The target was a DUF4180 domain-containing protein from Maritalea, possibly just one domain of it: MTASDQIYAVPADHPPMAKVGDFMDHIGNAGYEGKTILVLPKSAIDPTFFDLRSGLAGEVTQKLVNYHLKCAIIGDFEAEIKQSNALRDYIYECNRGDYIQFVAHEDEIKL

The starting binder was a 113-residue nanobody (VHH): EVQLVESGGGVVQPGGSLRLSCVASRIISSLGGMAWYRQTPGNQRDWLATIIRLGSKDYADSVKGRFTVSRDNAKNTVYLQMNSLRPEDTALYYCRDILLGYWGQGTLVTVSS

In silico complex, binder last:
Amino acid sequence: MTASDQIYAVPADHPPMAKVGDFMDHIGNAGYEGKTILVLPKSAIDPTFFDLRSGLAGEVTQKLVNYHLKCAIIGDFEAEIKQSNALRDYIYECNRGDYIQFVAHEDEIKL
Amino acid sequence: EVQLVESGGGVVQPGGSLRLSCVASRIISSLGGMAWYRQTPGNQRDWLATIIRLGSKDYADSVKGRFTVSRDNAKNTVYLQMNSLRPEDTALYYCRDILLGYWGQGTLVTVSS
């Protein structure tokens, strides 16, 4: 059950976040505001996040776990999934888990 | 609170083989997504292989054909089979839970004649 008053949303025009530090700014702000779910539009996330070899997704997830925060990434992931079977399967496993979800629309969040 | 423990490192001659193991201490991880990395002194950790519970495997070009990743769900363990080892494979090898971001402590592999 997700209440909108628990959501910290990053705007779609935010510059792409490419380093764990960029995500930490929002994780910190969400905590300060008492929010529990970080909502990120895909447009605010640098493509390196979707390259599993980079390790960025894992770094961000570790911070979410440590700070007791969950995250939903909103966007169309078909291009990324077509490029990588591993990423397709990773997204599937994340969506079955408790920390990061990849969904097309905000109303699909189940965190 | 999830602990990943690598084992199986050691000293081996060029052309030899080793099998590394990564055991997860907590069922929560379920080994849904695991990766192997390695690190030499003064360098960042290099990605080597990924295995996802759903079945996908992926390998770095530098190890493709020589290294194989696999999993044993009953033992909560992921393996890295390393064949045709070369001196440049000498490194500290780490496993990582990529769904939760946890790292193991590493196991040392030395390939030396």

The site was mostly helical, spanning target residues from Leu52 to Val65 and from Asn85 to Tyr99. The nanobody's CDR2 lay against target Asn85 through Glu93, CDR3 reached across both stretches, and framework Trp47 rested on target Arg53. Numbering is sequential along each chain and follows no antibody scheme. All structures and binding effects here were computed, and none was tested experimentally.

## Mutant 1: S56H

The predicted effect of S56H in CDR2 was strongly negative. Ser56 had hydrogen-bonded to target Asp89 through both side chain and backbone, and to the backbone of target Asn85. With histidine, the nanobody could not be placed reliably, possibly because the ring was too large for that close polar network.

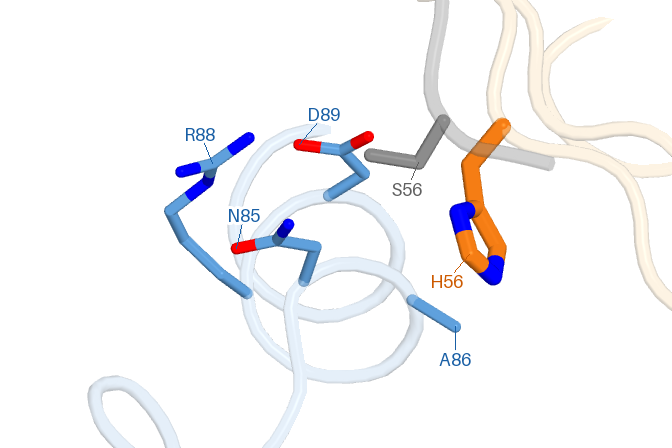
S56H is shown with the old side chain in gray, the new one in orange, and target Asn85, Ala86, Arg88 and Asp89 in blue. Dashes in these pictures mark polar contacts in a single prediction; some don't hold up in repeat predictions, and the text doesn't count them.

## Mutant 2: I52M/L99F

I52M/L99F was expected to be a stronger binder than the start and became the best design so far. In CDR2, Met52 kept isoleucine's contacts with target Asp89 and Tyr90 and added Ala86. In CDR3, Phe99 kept leucine's contacts with target Tyr90 and Glu93 and added Cys94. Binder Arg96 also traded a hydrogen bond to the target Gly55 backbone for a salt bridge with target Glu59. The longer side chains probably covered the helix more fully, but neither could be credited separately.

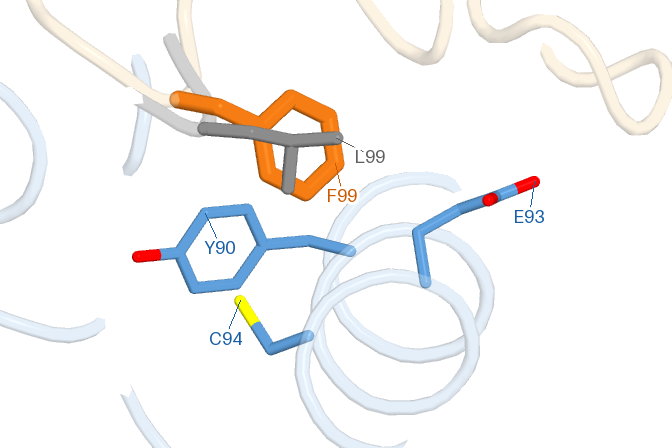
L99F is shown beside target Tyr90, Glu93 and Cys94.

## Mutant 3: F99L/G101H

By the score, the CDR3 pair F99L/G101H was far inferior to mutant 2. Returning to leucine gave up target Cys94. His101 settled against target Gly58 and Glu59, where glycine had made little contact, and the salt bridge from binder Arg96 to target Glu59 disappeared. Histidine may have crowded that charge pair, adding to the cost of losing the phenyl ring.

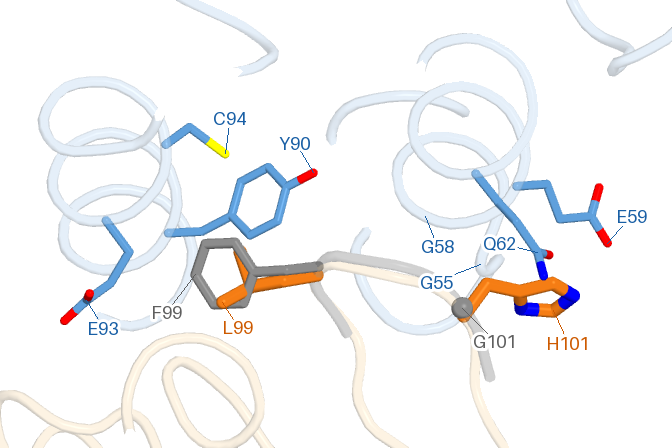
F99L/G101H is shown with target residues including Gly58, Glu59, Tyr90 and Cys94.

## Mutant 4: S56Y/F99Y

S56Y/F99Y had a large negative predicted effect. Tyr56 still touched target Asn85 and Ala86 but made none of serine's hydrogen bonds. Binder Tyr99 kept target Cys94 and gained a backbone hydrogen bond to Thr61, while losing Tyr90 and Glu93. Either set of losses could have explained the result.

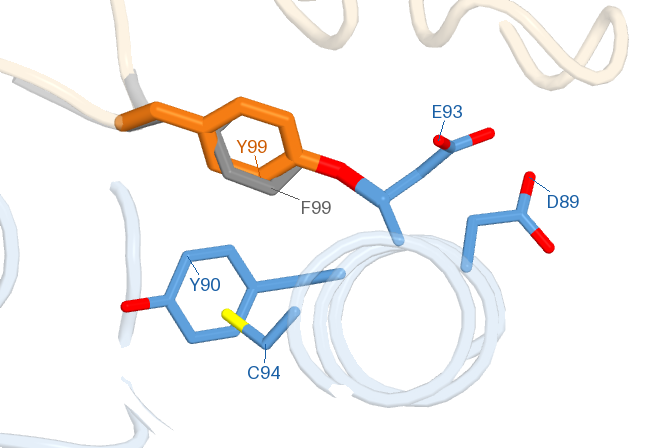
F99Y is shown near target Asp89, Tyr90, Glu93 and Cys94.

## Mutant 5: M52L/D58T

With M52L/D58T in CDR2, the nanobody was expected to be a much weaker binder. Met52 had spanned target Ala86, Asp89 and Tyr90, whereas Asp58 had only grazed target Ala86. No trustworthy complex emerged. Branched leucine may have fitted less well than flexible methionine, though the threonine could also have been responsible.

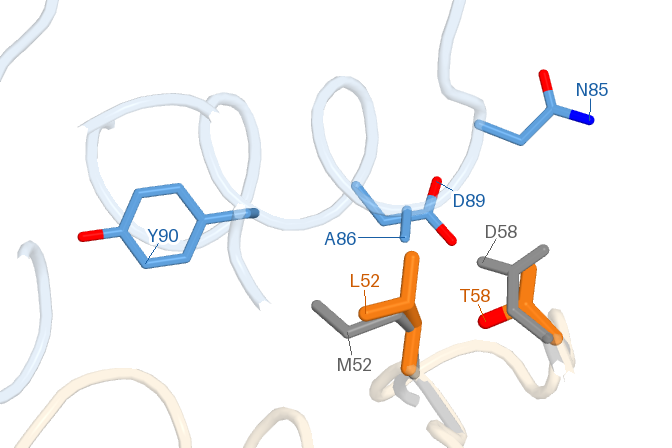
M52L/D58T is laid onto the earlier design's pose, with target Asn85, Ala86, Asp89 and Tyr90.

## Mutant 6: F99N/G101H

F99N/G101H came out far inferior by the score. Asn99 touched target Thr61 in place of the Tyr90, Glu93 and Cys94 patch, and His101 lay against target Glu59. Binder Arg53 also lost its salt bridge to target Glu93, although backbone hydrogen bonds formed there. A small amide was probably a poor replacement for the ring, but the histidine again complicated the comparison.

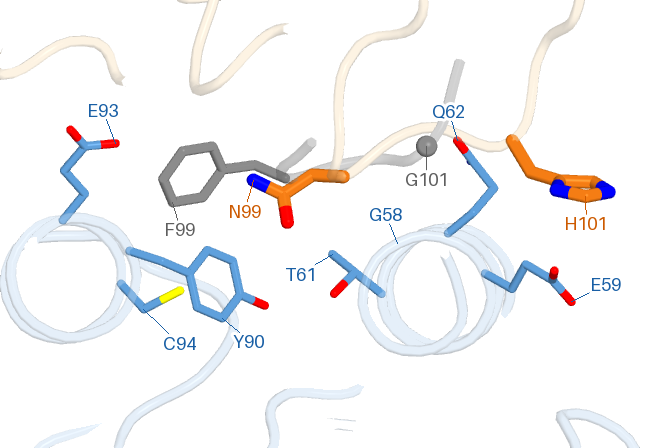
F99N/G101H is shown with target residues including Glu59, Thr61, Tyr90 and Glu93.

## Mutant 7: I98A

The single CDR3 substitution I98A was expected to give a weaker binder. Ile98 had nestled against target Leu52 and Tyr90, while alanine only brushed target Gly58 and Tyr90. Since nothing else was substituted, this suggested that hydrophobic bulk at position 98 helped fill the interface.

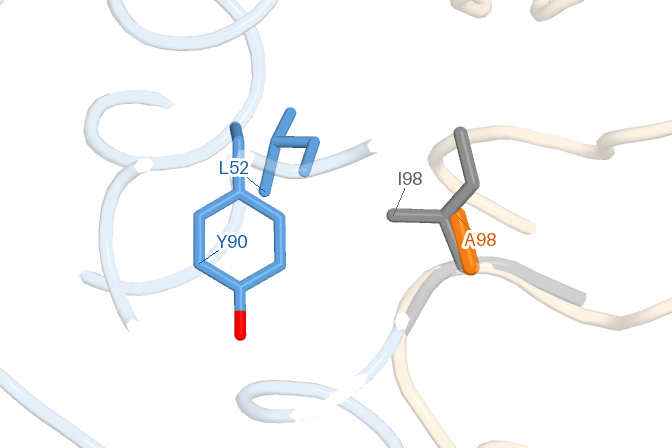
I98A is shown next to target Leu52 and Tyr90.

## Mutant 8: S56G/I98F

For S56G/I98F, the predicted effect was strongly negative. Glycine removed the hydroxyl that had bonded to target Asp89, and phenylalanine put a wider group where Ile98 had met target Leu52 and Tyr90. The binding geometry was uncertain, so a lost hydrogen bond and crowding remained only plausible explanations.

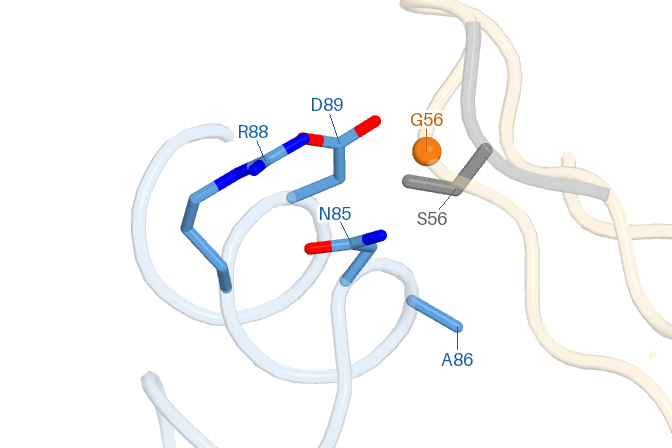
S56G is shown with target Asn85, Ala86, Arg88 and Asp89.

## Mutant 9: S56K/F99R

S56K/F99R was expected to be a far weaker binder. The original side chains had contacted target Asp89 and Glu93, respectively, yet positive charges there produced no dependable complex. Nearby acids apparently could not make up for losing serine's compact hydrogen bonding and phenylalanine's flat surface.

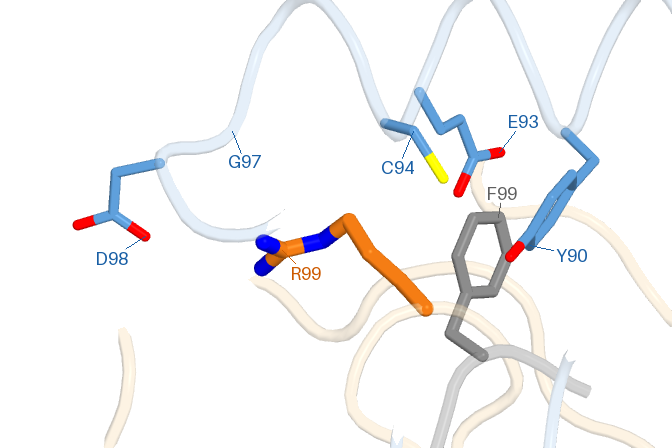
F99R is shown among target Tyr90, Glu93, Cys94, Gly97 and Asp98.

## Mutant 10: S56Y/F99S

By the score, S56Y/F99S was greatly inferior to mutant 2. It put a large ring where serine had bonded to target Asp89, and a small polar group where phenylalanine had covered target Tyr90, Glu93 and Cys94. Both sizes were probably mismatched, although the model was too uncertain to show new contacts.

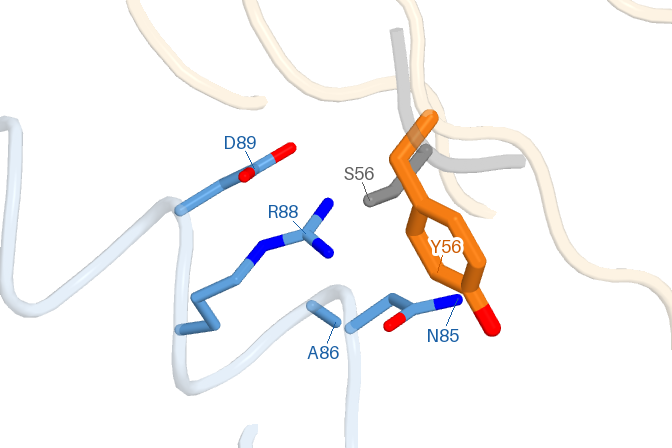
S56Y is shown beside target Asn85, Ala86, Arg88 and Asp89.

## Mutant 11: L100F

L100F in CDR3 had a positive predicted effect and joined I52M/L99F in the best design so far. Leu100 had leaned on target Tyr99 and made a backbone hydrogen bond to target Gln62. Phe100 kept both and also reached target Thr61 and Val65. The ring likely buried nonpolar surface that leucine had left uncovered.

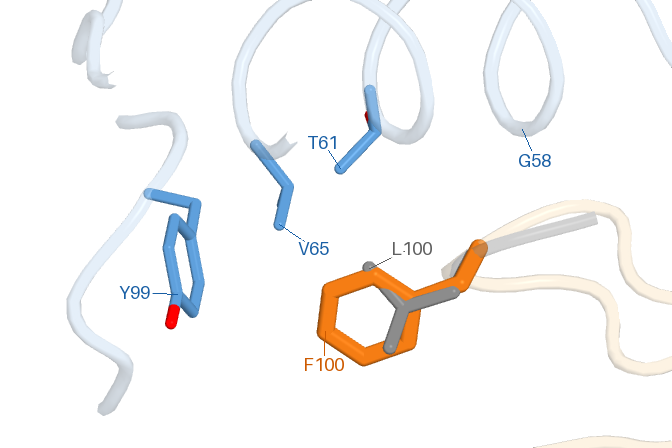
L100F is shown with target Gly58, Thr61, Val65 and Tyr99.

## Mutant 12: L54Y/D58I

Compared with mutant 11, L54Y/D58I in CDR2 was expected to be a much weaker binder. Leu54 had lain across target Asp89, Tyr92 and Glu93. Tyrosine kept target Tyr92 and hydrogen-bonded to Glu93 but left Asp89, and binder Ser56 lost its backbone bond to that aspartate. Ile58 hardly met the target. The disturbance around target Asp89 may have outweighed the new bond.

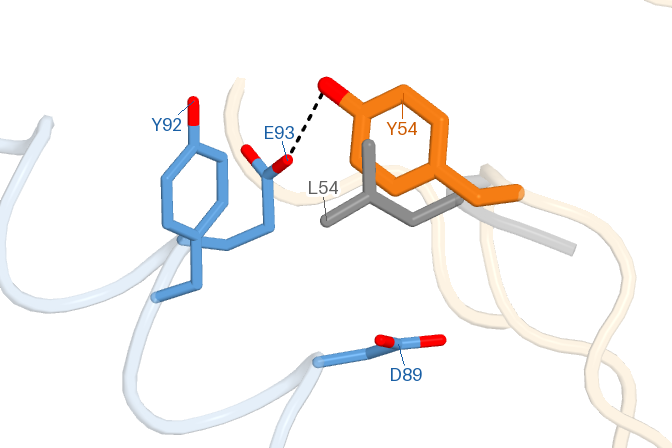
L54Y is shown against target Asp89, Tyr92 and Glu93.

## Mutant 13: G32K/M34A

G32K/M34A in CDR1 was superior by the score, and both substitutions were carried into the best design so far. Neither original residue had contacted the target consistently. Lys32 now rested against target Glu93, while Ala34 still made no lasting contact. Lysine's reach and charge may have suited this acidic area, although no salt bridge appeared and an indirect contribution from alanine could not be excluded.

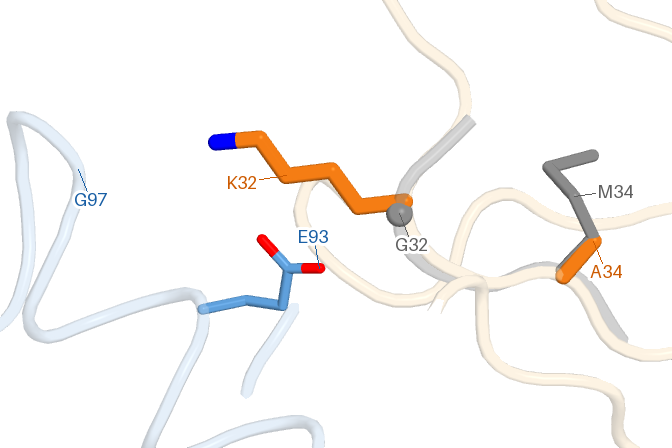
G32K/M34A is shown with target Glu93 and Gly97.

## Mutant 14: I98F/F99G

Relative to mutant 13, the predicted effect of I98F/F99G was sharply negative. Ile98 and Phe99 had together covered target Leu52, Tyr90, Glu93 and Cys94, and the mutant had no well-defined placement. A ring at position 98 apparently could not stand in for the one removed at 99, and glycine may also have loosened the loop.

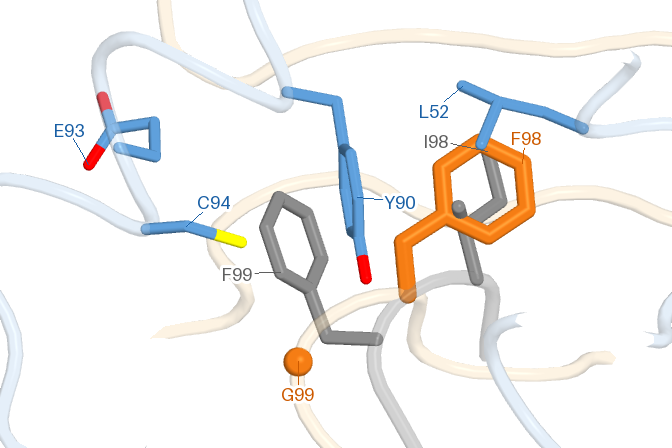
I98F/F99G is shown near target Leu52, Tyr90, Glu93 and Cys94.

## Mutant 15: L54D/D58L

L54D/D58L proved far inferior by the score. Asp54 formed a salt bridge with target Arg88, but sat close to the like charge of target Asp89 and lost leucine's contacts with Tyr92 and Glu93. Binder Ser56 lost both hydrogen bonds to target Asp89. Repulsion plausibly shifted CDR2, and a new contact from Leu58 to target Ala86 did not compensate.

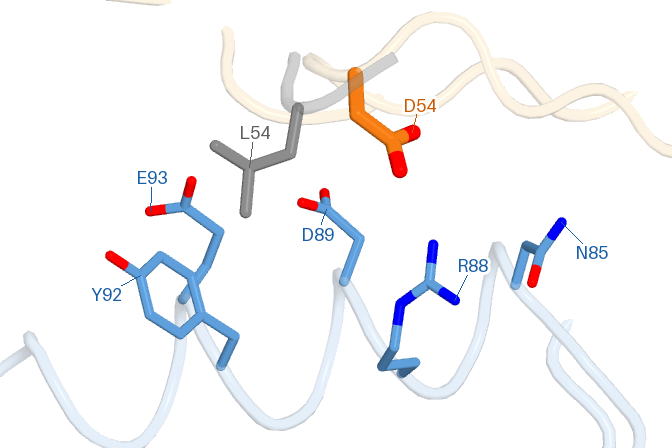
L54D is shown among target Asn85, Arg88, Asp89, Tyr92 and Glu93.

## Mutant 16: Y102E

A weaker binder was expected from Y102E in CDR3. Glutamate touched target Gln62 as tyrosine had, but two backbone hydrogen bonds vanished, from binder Phe99 to target Thr61 and from binder Phe100 to target Gln62. The tyrosine may therefore have helped hold the neighboring backbone in position.

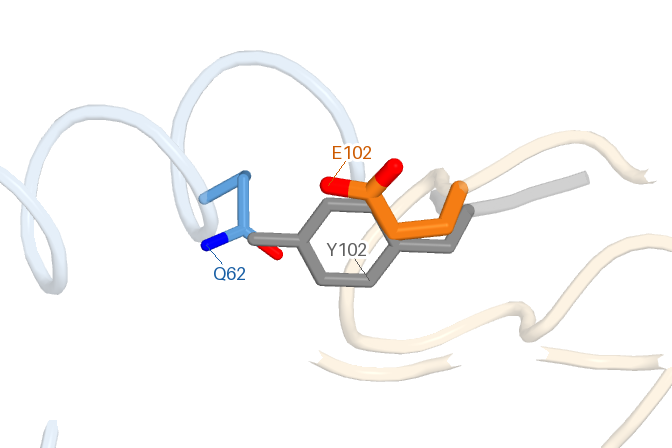
Y102E is shown beside target Gln62.

## Mutant 17: M52T/S56K

M52T/S56K had a strongly negative predicted effect. Threonine shortened the side chain that had spanned target Ala86, Asp89 and Tyr90, and lysine replaced the serine bonded to target Asp89. Either could have undermined CDR2's fit, but there was no reliable structure to tell them apart.

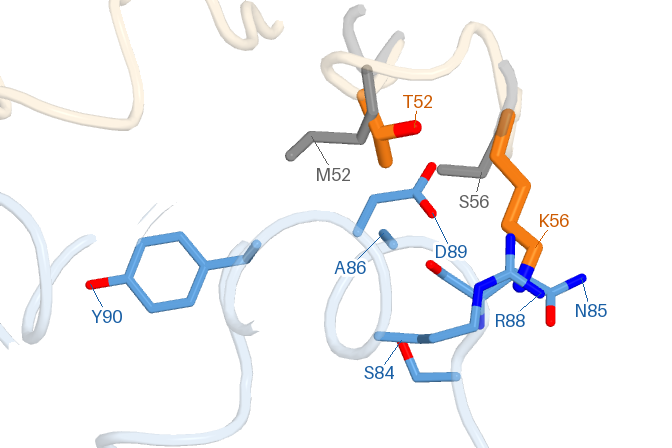
M52T/S56K is laid onto the earlier design's pose, with target residues including Asn85, Ala86, Asp89 and Tyr90.

## Mutant 18: R53N/D58I

The CDR2 pair R53N/D58I was expected to give a much weaker binder. Binder Arg53 had formed a salt bridge with target Glu93, which asparagine scarcely reached, and Ile58 made no steady contact. Binder Lys32 took up a salt bridge to that glutamate without rescuing the design. Losing arginine was a likely cause, though every mutant that replaced binder Asp58 fared badly, and its faint contacts did not explain why it might matter.

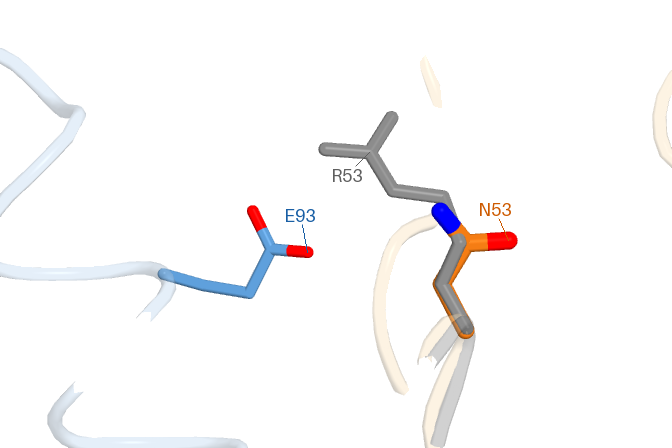
R53N is shown next to target Glu93.

## What the predictions favored

The best design overall was mutant 13, carrying G32K/M34A/I52M/L99F/L100F. It was far superior to the start by the score, and its interface was modeled with confidence.

Its sequence was: EVQLVESGGGVVQPGGSLRLSCVASRIISSLKGAAWYRQTPGNQRDWLATIMRLGSKDYADSVKGRFTVSRDNAKNTVYLQMNSLRPEDTALYYCRDIFFGYWGQGTLVTVSS

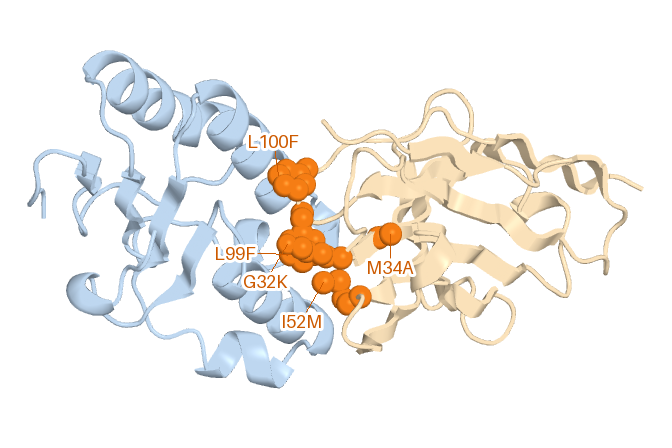
The whole final complex is shown with the target in pale blue, the binder in pale orange, and side chains that differ from the start as orange spheres.

In CDR2, the predictions favored a close fit around target Asp89: a small hydrogen-bonding serine at binder position 56, flexible methionine at 52 and nonpolar leucine at 54. Beside target Glu93 they favored long, positive side chains, namely binder Arg53 and perhaps Lys32.

In CDR3, they favored hydrophobic bulk, with Ile98 against target Leu52 and Tyr90, Phe99 over target Tyr90, Glu93 and Cys94, and Phe100 against target Thr61, Val65 and Tyr99. Binder Tyr102 on target Gln62 and binder Arg96 paired with target Glu59 completed this side, while framework Tyr37 and Trp47 held target Arg53.

The clearest things to avoid, because they were tested alone, were histidine at binder position 56, alanine at 98 and glutamate at 102. Paired substitutions also argued against other replacements of Ser56, giving up Phe99, an acid at 54, histidine at 101 and changes to Asp58. Overall, the predictions favored extra packing that left the hydrogen bonds to target Asp89 and the salt bridges to target Glu59 and Glu93 intact.